# Mutations in an antibody Fv against a Streptomyces peptidase inhibitor family I36 protein

The target was a peptidase inhibitor family I36 protein from Streptomyces: MTENHGRSRRTWVRGMVAVATGFSAALTMASTAGAATHSAGTAAKVAASCPYEYFCAYPGRNFTGTPILMYRCVEREIPWTSVGSWINNQTPGTSAQFRSSDHVTRWRDGGAYSWDTDADWSWVYWVKPC

The starting Fv, numbered sequentially along its heavy (H:) and light (L:) chains, was: VH: QVQLQESGPGLVKPSETLSLTCTVSGFSVSDLNLHWVRQAPGKGLEWLGVILLGGLIMYNTPFTSRLTISVDTSKNQFSLKLSSVTAADTAVYYCARELTNALDHWGQGTLVTVSS VL: EIVLTQSPDFQSVTPKEKVTITCRASQSVSSKLHWYQQKPDQSPKLLIKHATTLESGIPSRFSGSGSGTDFTLTINSLEAEDAATYYCQQSSISPWTFGQGTKLEIK

All structures and binding outcomes described here were computed, and none was measured.

## Threonine in place of L:Ile93

L:Ile93 lay against Gly110, Gly111 and Ser114 of the target, whose residues carry no prefix. The takeaway for this mutation was that predicted binding improved, and the mutant became the baseline.

In a shifted pose, threonine hydrogen-bonded to the backbone of Gly111 and Ala112, although some heavy-chain contacts were lost. Glycine-rich loops leave their backbone accessible, which probably suited a hydroxyl better than a plain hydrocarbon.

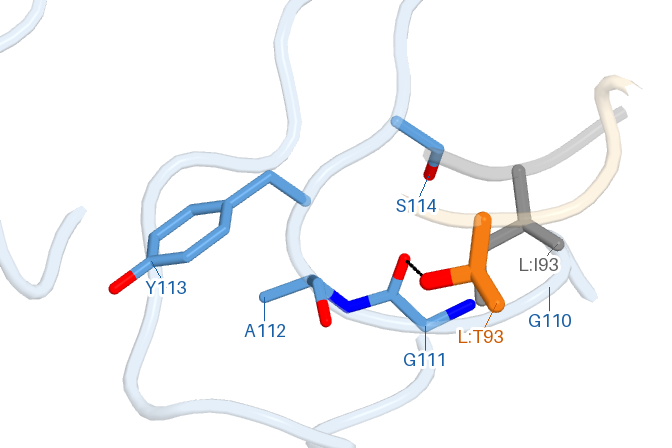
Threonine (orange) in place of L:Ile93 (gray), with target residues Gly110 to Ser114 (blue). Each close-up shows one of several predicted models, with close polar atoms joined by dashes; the discussion ignores those that don't recur across predictions.

## Tyrosine in place of H:Leu52

H:Leu52 rested on Phe63 and Trp115. Relative to the baseline, tyrosine was predicted to be highly detrimental to binding, and leucine stayed.

The mutant could not be placed reliably on the target. The larger ring may have fitted poorly beside these aromatic residues.

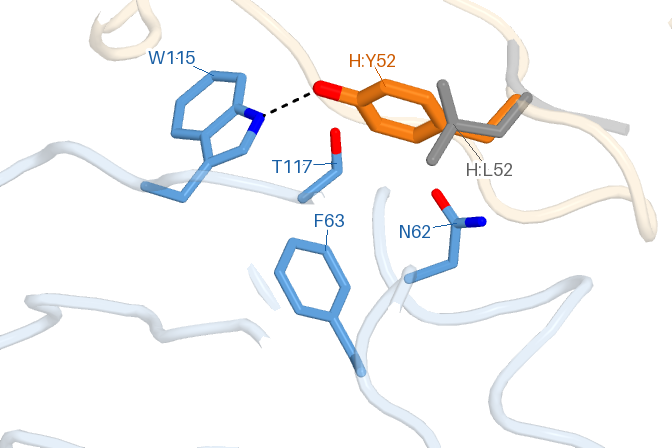
Tyrosine in place of H:Leu52 near Phe63 and Trp115, with the old binder laid onto the new pose.

## Aspartate in place of H:Leu56

H:Leu56 made a nonpolar contact with Ile87. The predicted effect of aspartate was weaker binding, so it was dropped.

Aspartate only grazed Ser49, Cys50 and Tyr113. Trading hydrophobic packing for a charge probably cost more than the shifted pose recovered at Trp107 and Trp115.

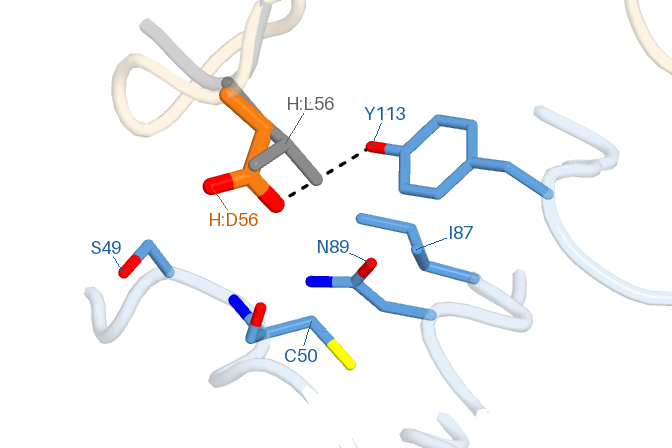
Aspartate in place of H:Leu56, with Ser49, Cys50, Ile87 and Tyr113.

## Valine in place of H:Asn33 and leucine in place of H:Glu98

H:Asn33 brushed Phe63, Trp115 and Thr117, while H:Glu98 packed against Trp115 and hydrogen-bonded to it. After both mutations, the computed affinity was far lower, and neither was kept.

No dependable pose emerged. Losing polar groups near Trp115 may have mattered, but neither mutation could be blamed individually.

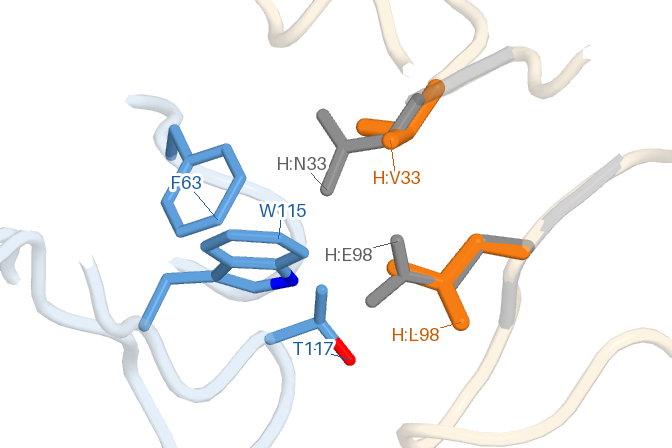
Valine in place of H:Asn33 and leucine in place of H:Glu98 near Phe63, Trp115 and Thr117, with the old binder laid onto the new pose.

## Serine in place of H:Thr100 and asparagine in place of L:Lys32

H:Thr100 leaned on Asp118, and L:Lys32 on Trp107. For this pair, the upshot was improved predicted binding, and both entered the baseline.

Serine hydrogen-bonded to Asp118, whereas asparagine scarcely reached Trp107. As the pose moved, H:Asn101 gained a hydrogen bond to the Thr117 backbone, and L:Ser30 one to Trp107. These bonds plausibly explained the gain, though each mutation's share was unknown.

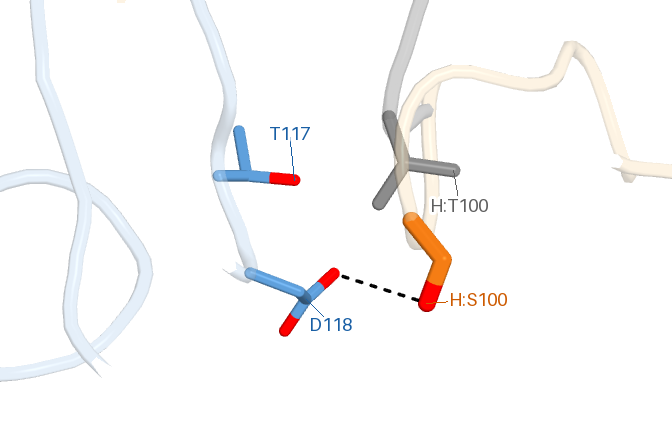
Serine in place of H:Thr100, with Thr117 and Asp118.

## Phenylalanine in place of H:Met58

H:Met58 sat against Tyr113 and Trp115. Compared with the baseline, phenylalanine was expected to benefit binding, and it was carried forward.

The ring kept both contacts and added Asn89 in an adjusted pose. A flat, rigid side chain probably matched this aromatic patch better than flexible methionine.

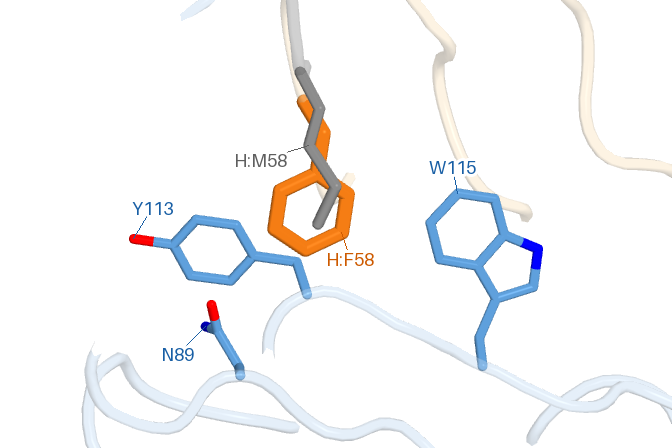
Phenylalanine in place of H:Met58, with Asn89, Tyr113 and Trp115.

## Phenylalanine in place of L:Ser92

L:Ser92 made only glancing contact with Gly110 and Ser114. The modelled effect was stronger binding, and this mutant became the baseline.

Phenylalanine lay across Trp107, Asp109 and Gly110. Covering this surface apparently outweighed the hydrogen bonds from L:Thr93 to the Gly111 and Tyr113 backbone, which were lost as the pose changed.

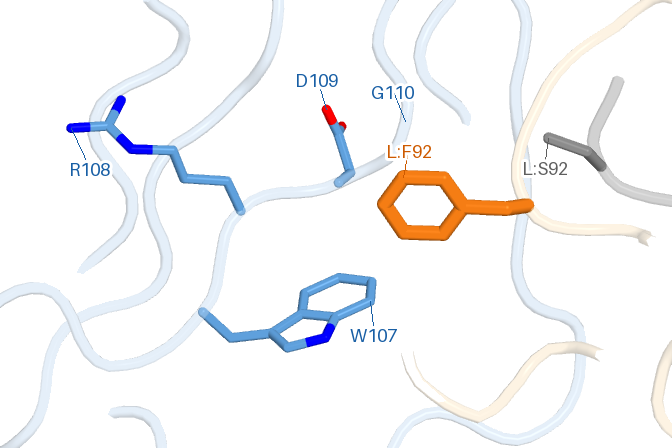
Phenylalanine in place of L:Ser92, with Trp107 to Gly110.

## Tyrosine in place of H:Leu52 and valine in place of H:Leu53

H:Leu52 now contacted Phe63, Ile87 and Trp115, and H:Leu53 covered Ala47, Asn62 and Phe63. After the two mutations, predicted affinity was lower, and both leucines stayed.

Tyrosine retained its predecessor's partners in a shifted pose, but the shorter valine only skimmed Asn62 and Phe63. Lost packing, an awkward fit of the ring, or both may have outweighed new contacts by H:Asn101.

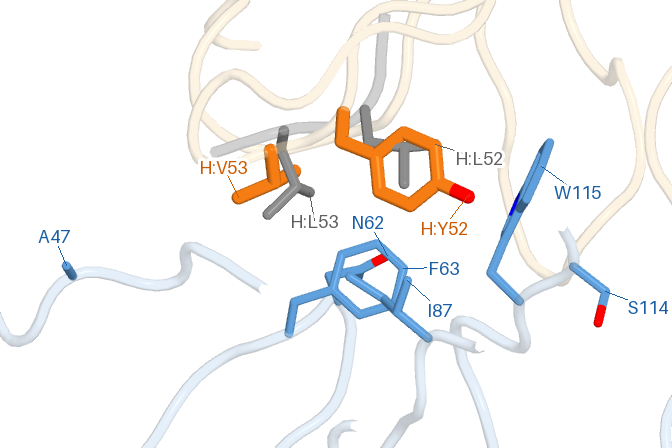
Tyrosine in place of H:Leu52 and valine in place of H:Leu53, with Ala47, Asn62, Phe63, Ile87 and Trp115.

## Phenylalanine in place of H:Gly54 and asparagine in place of L:Thr53

H:Gly54 just reached Ala47, and L:Thr53 had no lasting target contact. The takeaway was that predicted binding held about steady, leaving the baseline unchanged.

Phenylalanine settled against Ser49, Phe63 and Ile87, while asparagine found no regular partner. H:Leu56 lost its hold on Ile87, so one contact may simply have replaced another.

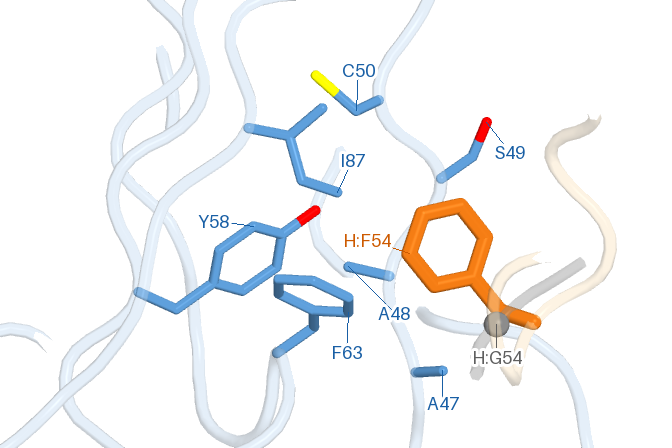
Phenylalanine in place of H:Gly54, with Ala47, Ser49, Phe63 and Ile87.

## Lysine in place of H:Ser100

H:Ser100 hydrogen-bonded to Asp118. Relative to the baseline, lysine was predicted to be roughly neutral for binding and was not adopted.

Despite its positive charge, lysine only brushed Thr117 and Asp118. H:Asn101 gained contacts with Asp116 while losing its bond to the Trp115 backbone, a rearrangement that perhaps offset the missing serine bond.

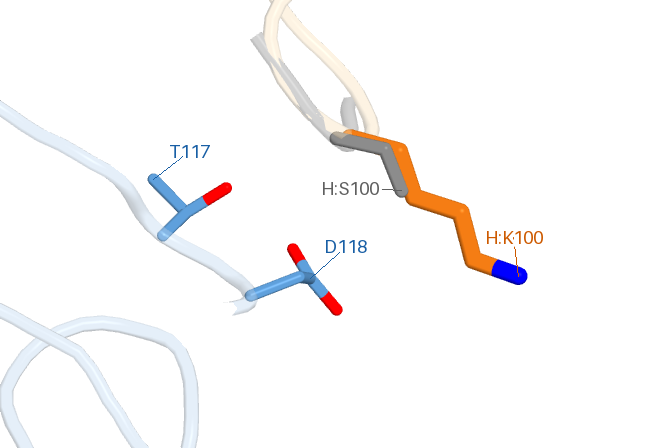
Lysine in place of H:Ser100, with Thr117 and Asp118.

## Tyrosine alone in place of H:Leu52

In the current baseline, H:Leu52 nestled against Phe63, Ile87 and Trp115. The predicted effect of tyrosine alone was much weaker binding, and it was discarded.

Tyrosine kept Phe63 and Ile87, but neither it nor H:Glu98 packed against Trp115 any longer. All the mutants with tyrosine here fared poorly, suggesting a site ill-shaped for the ring. The milder loss alongside H:Val53 hinted that a smaller neighbour eased the fit.

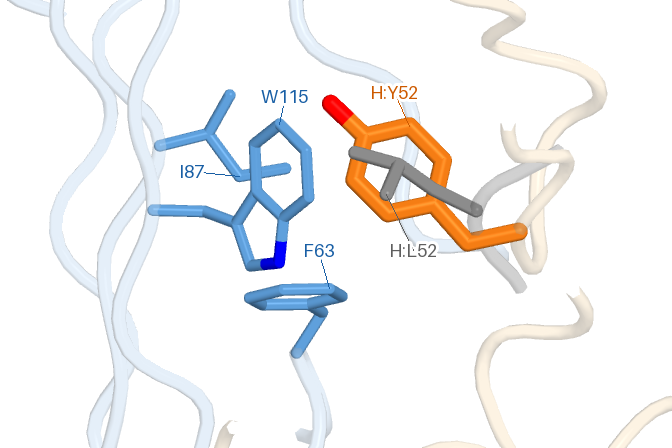
Tyrosine in place of H:Leu52, with Phe63, Ile87 and Trp115.

## Tyrosine in place of H:Ser100

H:Ser100 offered its hydroxyl to Asp118. After the mutation to tyrosine, computed affinity was about the same, and serine remained.

The ring rested against Asp118, and H:Asn101 lost its bond to the Thr117 backbone. Added packing may have balanced the lost hydrogen bonds.

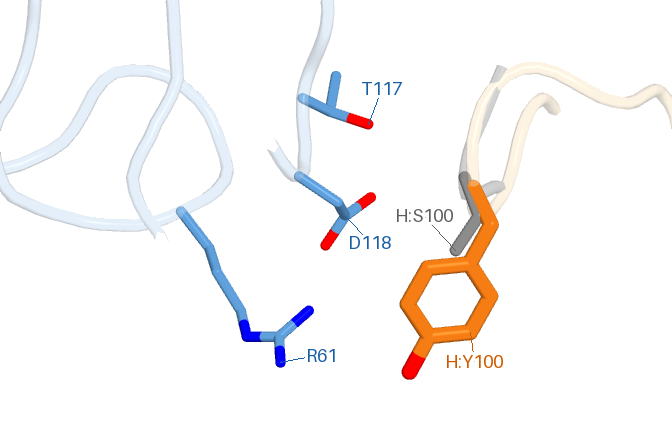
Tyrosine in place of H:Ser100, with Arg61, Thr117 and Asp118.

## Methionine in place of H:Glu98

H:Glu98 met Trp115 through both packing and a hydrogen bond. The upshot for methionine was that modelled binding changed little, so glutamate was retained.

Methionine lay against Trp115 and Thr117. H:Asn33 and H:Asn101 gained bonds to Asn62 and Asp116, respectively, while other contacts with Phe63 and the Trp115 backbone lapsed. The glutamate's hydrogen bond thus seemed replaceable, and its loss alone was unlikely to explain the earlier valine and leucine mutant.

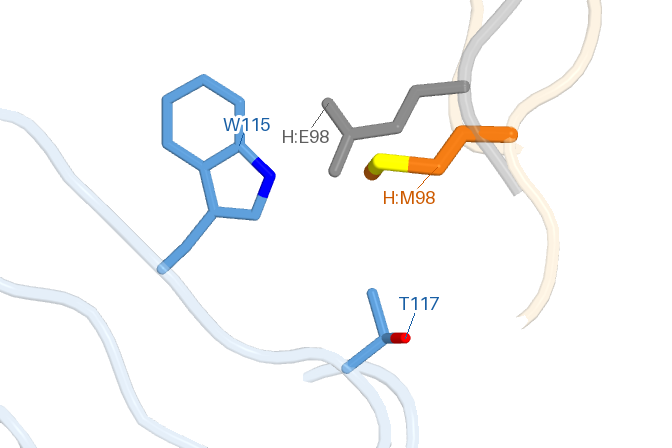
Methionine in place of H:Glu98, with Trp115 and Thr117.

## Isoleucine in place of H:Asn33

H:Asn33 lightly touched Phe63, Trp115 and Thr117. Against the baseline, isoleucine was expected to be about neutral for binding, and it was left out.

Isoleucine remained at the fringe of Asn62, Phe63 and Thr117. Elsewhere, L:Ser94 gained a bond to the Tyr113 backbone and H:Leu53 slipped off Phe63. This peripheral position apparently did not require a polar side chain.

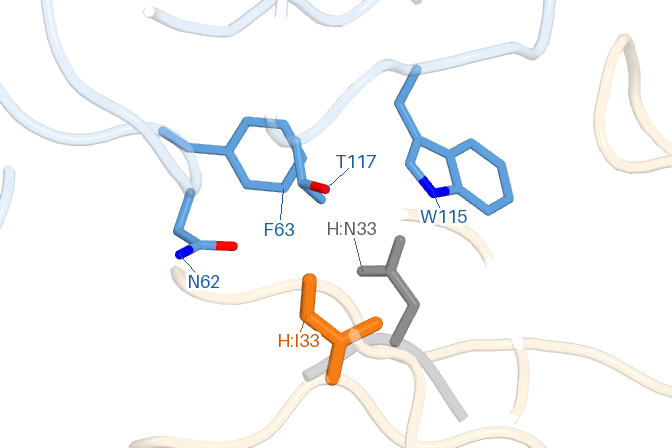
Isoleucine in place of H:Asn33, with Asn62, Phe63, Trp115 and Thr117.

## Glycine in place of L:Ser94

L:Ser94 lay against Tyr113 and shared a backbone-to-backbone hydrogen bond with it. The predicted effect of glycine was neither stronger nor weaker binding, and the baseline stood.

The packing disappeared, but the bond survived, as it needed no side chain. A new bond from the H:Tyr59 backbone to Tyr113 may have compensated.

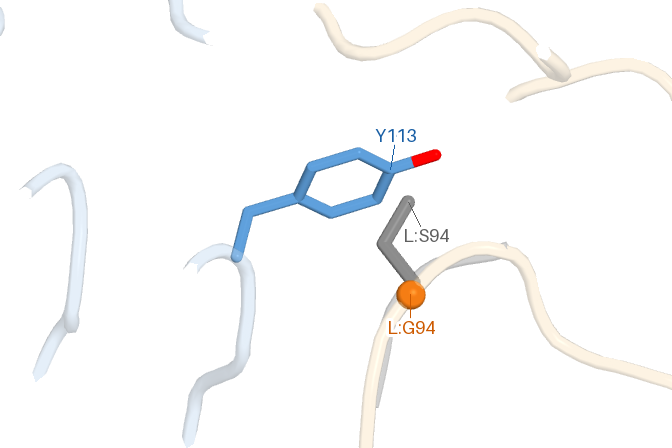
Glycine in place of L:Ser94 near Tyr113, with the old binder laid onto the new pose.

## The mutations carried forward

The best design in the series combined H:Phe58, H:Ser100, L:Asn32, L:Phe92 and L:Thr93. It was predicted to bind far better than the starting Fv, and its interface was modelled with confidence.

Its sequence was: VH: QVQLQESGPGLVKPSETLSLTCTVSGFSVSDLNLHWVRQAPGKGLEWLGVILLGGLIFYNTPFTSRLTISVDTSKNQFSLKLSSVTAADTAVYYCARELSNALDHWGQGTLVTVSS VL: EIVLTQSPDFQSVTPKEKVTITCRASQSVSSNLHWYQQKPDQSPKLLIKHATTLESGIPSRFSGSGSGTDFTLTINSLEAEDAATYYCQQSFTSPWTFGQGTKLEIK

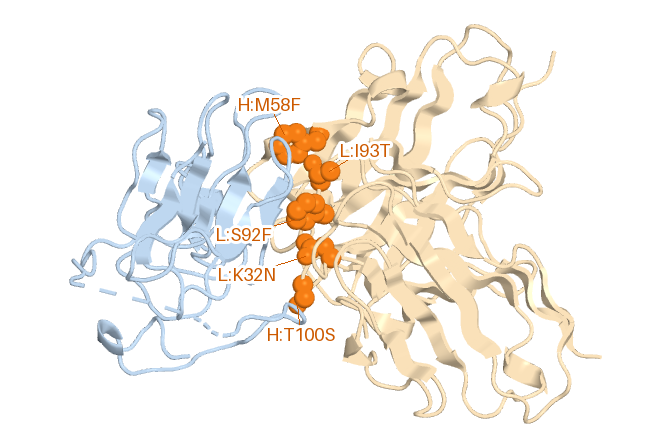
The final complex, with the target pale blue, the binder pale orange and side chains that differ from the start as orange spheres.

## What the target wanted from a binder

The predictions favored a largely hydrophobic surround for Trp115, supplied by H:Val50, H:Leu52, H:Phe58 and L:Trp96, with glutamate or methionine at H:98. H:Leu53 and H:Leu56 extended this surface to Phe63 and Ile87. Aromatic rings were preferred at H:58, beside Tyr113, and at L:92, beside Trp107.

Around this core, they favored hydrogen bonds from L:Thr93 to the glycine-rich loop, the L:94 backbone to Tyr113, L:Ser30 to Trp107, and H:Asn101 to Trp115 and Thr117. H:Ser100 bonded to Asp118, although lysine and tyrosine served about as well.

They disfavored tyrosine at H:52, aspartate at H:56, and valine at H:33 combined with leucine at H:98. Added bulk appeared most useful where it reached new surface while leaving the packing around Trp115 and Ile87 intact.